Designing an antibody against the archaeal protein PH0828

How can an antibody cover exposed aromatic and aliphatic side chains while also satisfying the charged groups between them? That is the problem at this largely helical site on PH0828, a putative gamma-glutamylcyclotransferase from Archaea. Nonpolar surfaces benefit from burial, but glutamate, lysine and arginine need partners to replace the water they lose.

Target sequence: MSYKEKSVRIAVYGTLRKGKPLHWYLKGAKFLGEDWIEGYQLYFEYLPYAVKGKGKLKVEVYEVDKETFERINEIEIGTGYRLVEVSTKFGKAFLWEWGSKPRGKRIKSGDFDEIR

Starting antibody Fv: VH: QVQLVESGGGVVRPGRSLRLSCAASGFSITYISLNWVRQAPGKGLEWVAYIAAVFGDTYYRDSVKGRFTISRDDSKNTLYLQMNSLRTEDTAVYYCAREGFYNPLRGEPVPGMNVWGLGTTVTVSS VL: DIVMTQSPLSLSVTPGEPASISCRSSQSLLFSEGHSFLDWYLQKPGHSPQLLIYLASNRFSGVPDRFSGSGSGTEYTLKISRVEAEDVGVYYCMQGEKKPYTFGQGTKLEIK

The two are predicted to dock like this:
Amino acid sequence: MSYKEKSVRIAVYGTLRKGKPLHWYLKGAKFLGEDWIEGYQLYFEYLPYAVKGKGKLKVEVYEVDKETFERINEIEIGTGYRLVEVSTKFGKAFLWEWGSKPRGKRIKSGDFDEIR
Amino acid sequence: QVQLVESGGGVVRPGRSLRLSCAASGFSITYISLNWVRQAPGKGLEWVAYIAAVFGDTYYRDSVKGRFTISRDDSKNTLYLQMNSLRTEDTAVYYCAREGFYNPLRGEPVPGMNVWGLGTTVTVSS
Amino acid sequence: DIVMTQSPLSLSVTPGEPASISCRSSQSLLFSEGHSFLDWYLQKPGHSPQLLIYLASNRFSGVPDRFSGSGSGTEYTLKISRVEAEDVGVYYCMQGEKKPYTFGQGTKLEIK
């Protein structure tokens, strides 16, 4: 990733998605579209946990400015997520995967929109 | 136990330099944004510097720009503040602080400075 | 820089009585959907600051419900419904909307 880039591509699968509690962090972001990424399983208890494994994960892909990215990263890393880069049909994007053993029930579809 | 511990404070004459350290334990500073905040004797809190987690952009209050440098060494889990050309108005207790985590009980982010060190004292006097 | 102005700068309160501290910003701290990057901190005598309220109105973990925050735009208030002896110290508002981050001057709360 270029140190000098003004915008950053992210893929979100949980509370930052449209209609979810943290989506307000993405005000002003450019929505690129939806995608499915391979190699993740989704779990949920109080938080959504994406962990590597056989499965697929529904993501929304956005371009955000560096300030928005850092605000999101601060809460995600502080919670116990870890930053990775994934391939999407819109190009490479940052994603916050869960860095430990997941908790709760598996969401077999891989789509957090099932959670109300 | 999550902890930040500052060190490197001392008594120095104006124009001299000090380097402060902030050692983290119980968590990794990798990909975490970090702050220095100071408090002069009998005065209020004053934000000093910030280093962004991923892109490493640094921000400083105007009164220290060009004199102070915030940096980090992730392999030592330590934040630094290099303070050059010290002035008497830099006399303060210096705190490091971490911001950001998710509150699972409330289901929401906590963007504030939620972990603070104990502080280290810098005295600049002739 | 966003200037943060607190009022009053000191309070002397009888235990069990309410307290109210106001904080005004020189420009709006409102970000999105009613969320403002405005924090309240308490520094007890001899201690480091501790977070009380974030995003103007949310209590940090372990903060008693007698503390409440409110406000939007440029005007914010911290209320303590019934002051206890352990509430003594200096209260600071801080804006996290824009670097440089800035604190109010502080409000010292004492027990009568």

All structures and changes in binding described here come from computation, not from measurement. Residues are numbered sequentially along each chain, and the antibody's are marked VH or VL. Each variant is made from, and compared with, the working design, meaning the best so far.

Q: What does VL Phe37→Tyr do?

A: The predicted effect is negative, so Phe stays. Its ring lies against the target's Trp24 and Arg71. The added hydroxyl may be hard to accommodate there, but the variant cannot be placed reliably on the target.

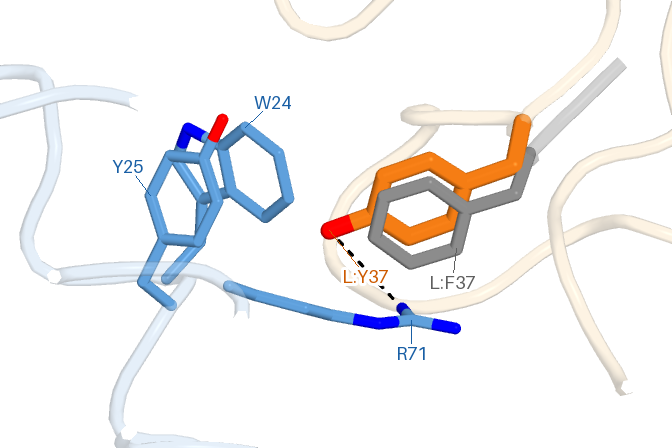
VL Phe37→Tyr beside target Trp24, Tyr25 and Arg71, with the old side chain gray, the new one orange and target residues blue. The close-ups each come from a single predicted structure, whose polar contacts are dashed; the text goes by what most predictions agree on, which may be fewer bonds.

Q: How does VH Phe101→Gly, in CDR-H3, fare?

A: It is predicted to boost binding and enters the working design. Phe only grazes target Glu74 and Gly78, while Gly lightly brushes these plus Ile75 and Thr79. Elsewhere, VH Tyr31 gains contact with target Leu83. Removing an underused ring may let the loops settle better.

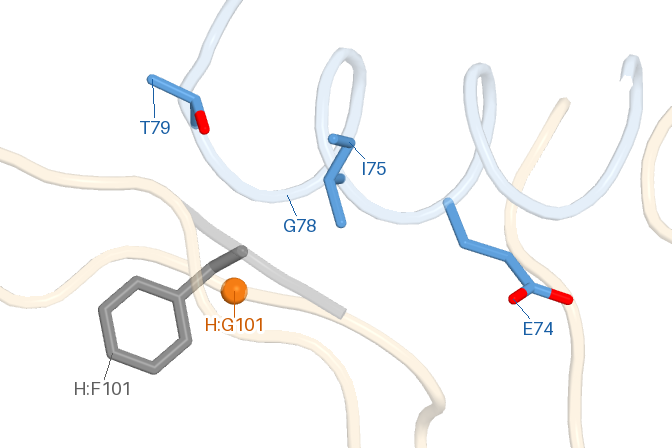
VH Phe101→Gly with target Glu74, Ile75, Gly78 and Thr79.

Q: What follows from VL His35→Tyr?

A: This variant is expected to be a much weaker binder and is dropped. The CDR-L1 histidine rests on target Trp24. A larger ring could crowd the tryptophan, though no dependable pose is available to check this.

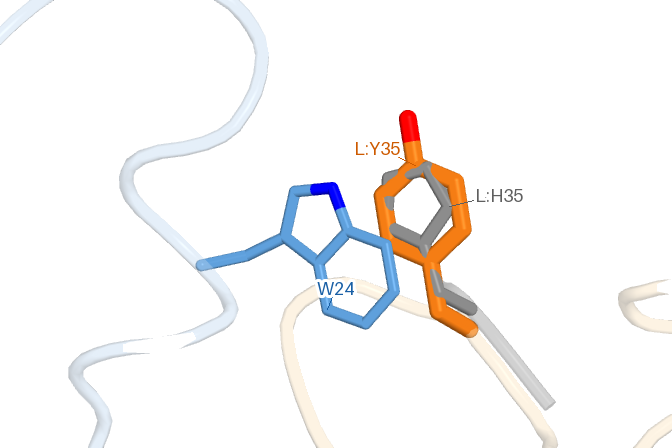
VL His35→Tyr with target Trp24.

Q: What about VL Glu33→Asp, in the same loop?

A: The predicted effect is strongly negative, so Glu remains. It touches target Trp24, and Asp offers the same charge on a shorter side chain. The variant's placement is uncertain, and the contacts do not explain so large a loss.

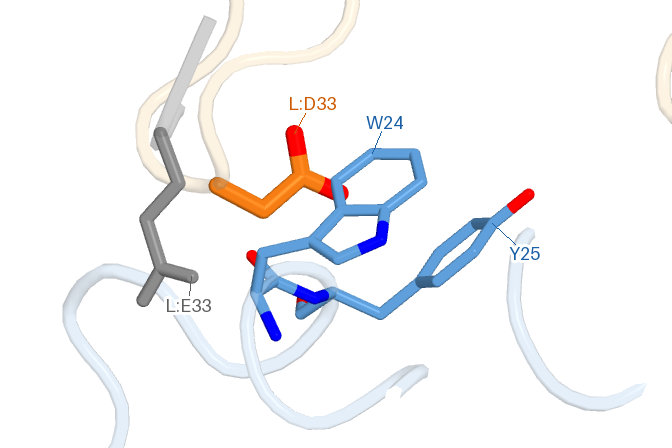
VL Glu33→Asp, laid onto the earlier design's pose, with target Trp24 and Tyr25.

Q: How do VH Tyr31→Leu and VL Phe31→Asn act together?

A: They are predicted to diminish binding sharply, and neither is kept. VH Tyr31 covers target Ile77 and Leu83, with a backbone hydrogen bond to Asn73. VL Phe31 meets target Trp24 and Lys27, with a backbone hydrogen bond to the latter. Lost aromatic packing is a plausible cause, but the new pose is unresolved and neither edit can be singled out.

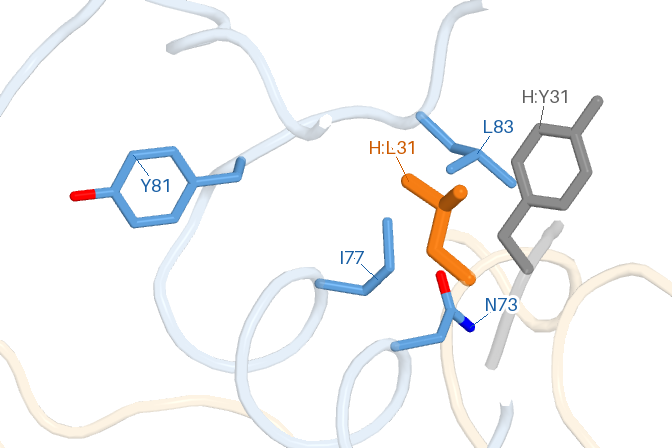
VH Tyr31→Leu, laid onto the earlier design's pose, with target Asn73, Ile77, Tyr81 and Leu83.

Q: What happens with VH Val54→Ile plus VL Phe37→Arg?

A: A far weaker binder is expected, so both are set aside. VH Val54 fits against target Phe69 and Leu83 while its backbone bonds to Glu70. VL Phe37 now contacts target Trp24, Tyr25 and Arg71. Ile might crowd the first patch, or the new positive charge might repel target Arg71; without a trustworthy pose, both remain guesses.

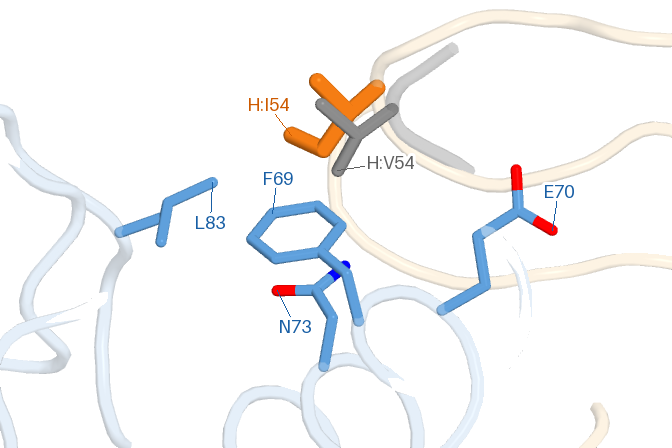
VH Val54→Ile with target Phe69, Glu70, Asn73 and Leu83.

Q: What is the effect of VL Ser32→Ile?

A: It is predicted to diminish binding greatly, and Ser is retained. The small serine sits against target Trp24 and Lys27, where a branched side chain may not fit. How the variant would sit is unclear.

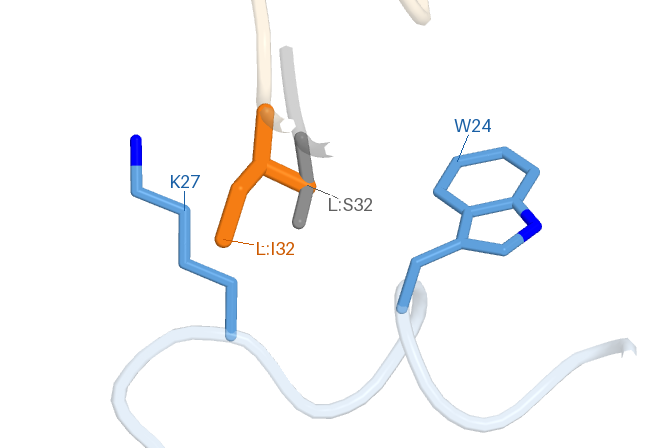
VL Ser32→Ile with target Trp24 and Lys27.

Q: How does VH Gly100→Tyr compare?

A: Its predicted effect is strongly negative, so Gly stays. This CDR-H3 glycine only skims target Glu74 and Gly78. The variant yields no reliable pose, but the loop may need glycine's small size or backbone freedom.

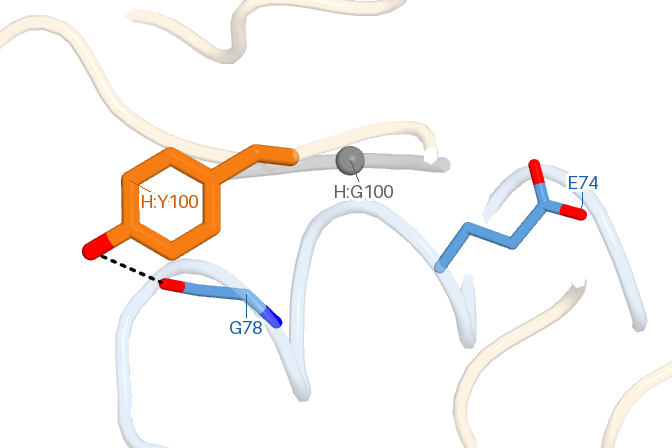
VH Gly100→Tyr with target Glu74 and Gly78.

Q: And VH Gly107→Arg, farther along that loop?

A: The variant is expected to be a stronger binder and becomes the working design. Gly scarcely reaches target Tyr46 and Leu47, whereas Arg lies against Tyr46. Its long side chain probably helps by covering that ring.

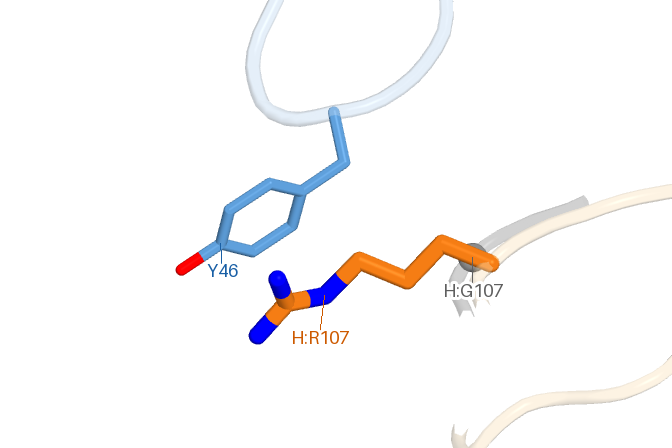
VH Gly107→Arg with target Tyr46.

Q: What does VH Gly101→Asn do?

A: It is predicted to diminish binding, so Gly is kept. Asn retains faint contact with target Gly78 and Thr79 but loses that with Glu74 and Ile75. Since both Phe and Asn trail Gly, this position seems to favor flexibility or minimal bulk.

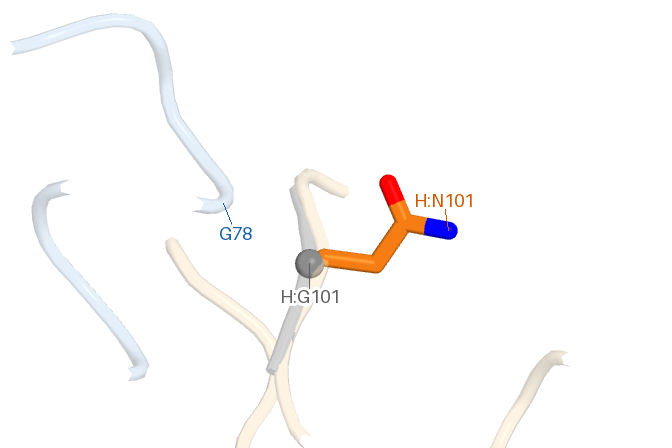
VH Gly101→Asn with target Gly78.

Q: What comes of pairing VH Ala52→Ser with VL Leu55→Phe?

A: The predicted effect is strongly negative, and the pair is discarded. Ser keeps alanine's contact with target Glu70 and adds a hydrogen bond to it. Phe keeps leucine's contact with target Trp24 and adds Tyr25. However, VH Phe55, VH Pro111 and VL Phe37 lose their packing against target Phe94, Ile75 and Tyr25, respectively. The local gains may come at the expense of the wider fit.

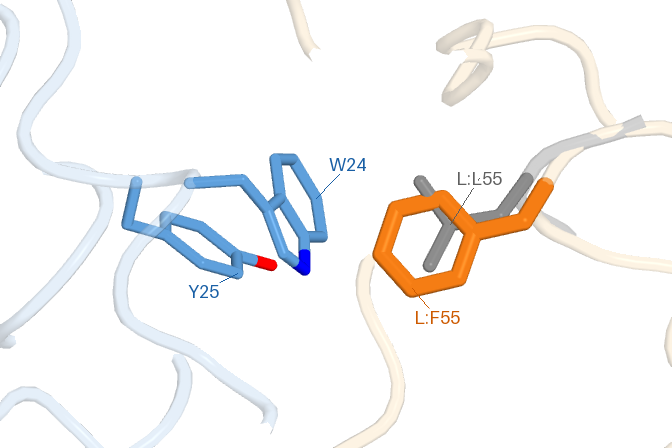
VL Leu55→Phe with target Trp24 and Tyr25.

Q: How does VH Phe55→Arg, in CDR-H2, fare?

A: It is expected to give a much weaker binder, so Phe remains. The ring nestles among target Val8, Lys66, Phe69 and Phe94, whereas Arg merely brushes Lys66. The backbone hydrogen bonds from VH positions 53 to 55 to target Glu70 disappear, and VH Asp57 ends up near that like-charged glutamate. The ring apparently anchors the whole loop.

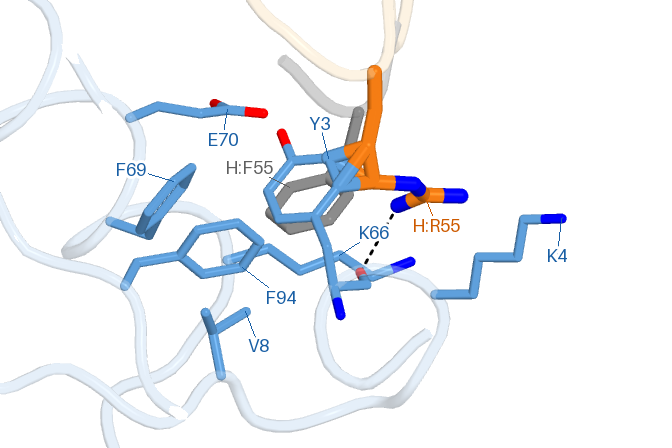
VH Phe55→Arg with target residues including Val8, Lys66, Phe69, Glu70 and Phe94.

Q: What about VH Ala53→Gly together with VH Asp57→Ser?

A: They are predicted to boost binding greatly, and both join the working design. Gly preserves the backbone hydrogen bond to target Glu70. Ser gives up aspartate's salt bridge to target Lys66 and makes no lasting contact. The contacts do not explain the gain; a freer backbone or less negative charge near target Glu70 might, but neither edit is tested alone.

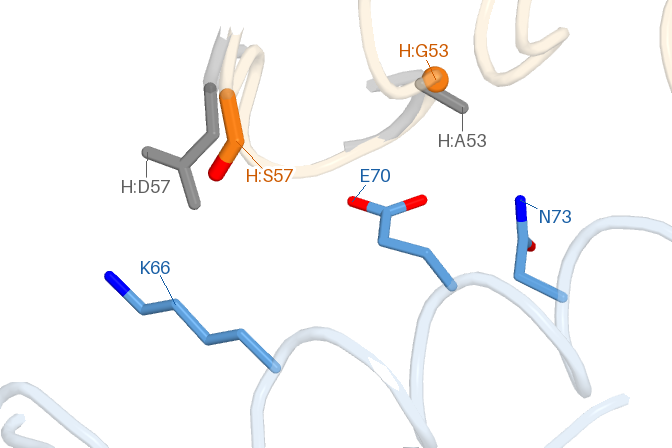
VH Ala53→Gly and VH Asp57→Ser with target Lys66, Glu70 and Asn73.

Q: What follows from VH Leu105→Glu with VH Arg107→Tyr?

A: The predicted effect is positive, and both are carried forward. Neither Leu nor Glu at VH position 105 steadily touches the target. Tyr, like Arg, rests on target Tyr46, while VL Glu33 loses contact with target Trp24. Ring-to-ring packing may help, but the credit belongs to the pair.

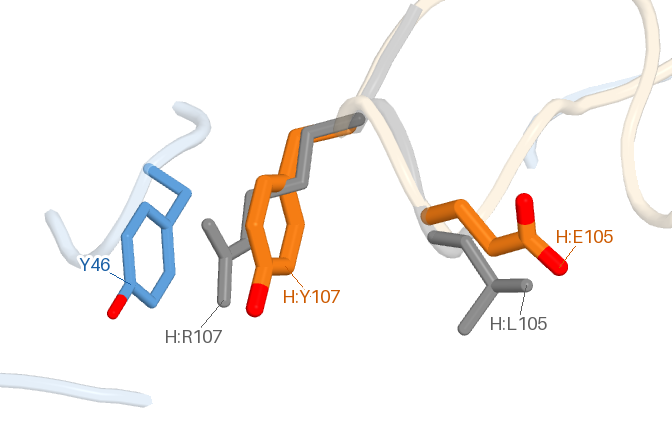
VH Arg107→Tyr and VH Leu105→Glu with target Tyr46.

Q: How do VH Gly56→Arg and VH Tyr102→Leu perform?

A: A weaker binder is expected, so neither is adopted. VH position 56 only grazes target Glu70 either way. Tyr spans target Leu47 and Thr79, but Leu reaches only Thr79. VH Phe55 also loses target Phe94, although VL Glu33 regains target Trp24. Reduced nonpolar packing may account for the decline.

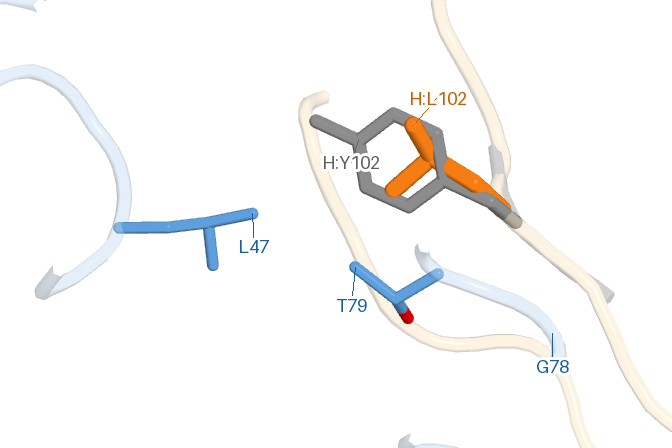
VH Tyr102→Leu with target Leu47, Gly78 and Thr79.

Q: What does VH Tyr107→Phe do?

A: The predicted effect is roughly neutral, and Tyr stays. Both rings lie against target Tyr46, suggesting that the hydroxyl matters little. VL Glu33 again touches target Trp24, without evident benefit.

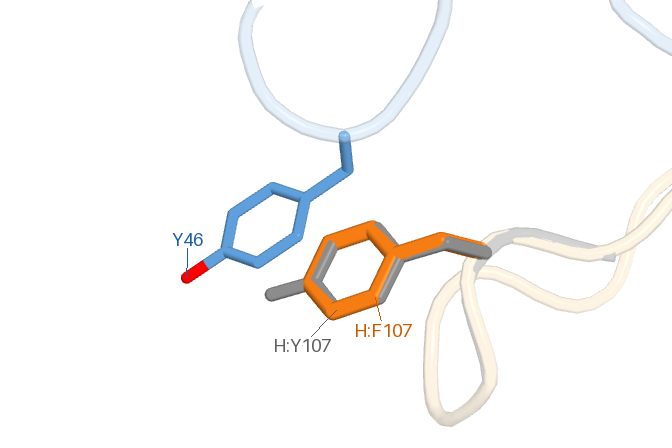
VH Tyr107→Phe with target Tyr46.

The best design overall carries VH Ala53→Gly, Asp57→Ser, Phe101→Gly, Leu105→Glu and Gly107→Tyr, with VL unchanged. Its interface is modelled with confidence, and it is expected to be a much stronger binder than the start.

Its sequence: VH: QVQLVESGGGVVRPGRSLRLSCAASGFSITYISLNWVRQAPGKGLEWVAYIAGVFGSTYYRDSVKGRFTISRDDSKNTLYLQMNSLRTEDTAVYYCAREGGYNPERYEPVPGMNVWGLGTTVTVSS VL: DIVMTQSPLSLSVTPGEPASISCRSSQSLLFSEGHSFLDWYLQKPGHSPQLLIYLASNRFSGVPDRFSGSGSGTEYTLKISRVEAEDVGVYYCMQGEKKPYTFGQGTKLEIK

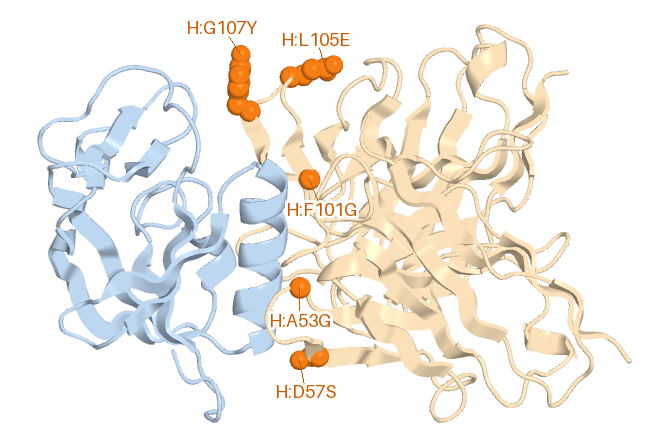
The whole final complex, with the target pale blue, the binder pale orange and side chains that differ from the start as orange spheres.

For this target, the predictions favor aromatic side chains on the nonpolar patches: VH Phe55 against target Val8, Phe69 and Phe94, and Tyr or Phe at VH position 107 against target Tyr46. Paired edits also suggest keeping VH Tyr31, VH Tyr102 and VL Phe31. Neutral groups supply hydrogen bonds to the target's charges: the backbone of VH positions 53 to 55 to Glu70, VH Ser33 and Tyr50 to Glu74, and the backbone of VL Gly96 and Glu97 to Arg71.

The predictions also favor glycine at VH positions 100 and 101, and VH Gly53 paired with Ser57. Around target Trp24, they favor leaving VL Ser32, Glu33, His35 and Phe37 intact. They argue against adding bulk there, replacing VH Phe55 with arginine, or gaining a local contact at the cost of packing elsewhere.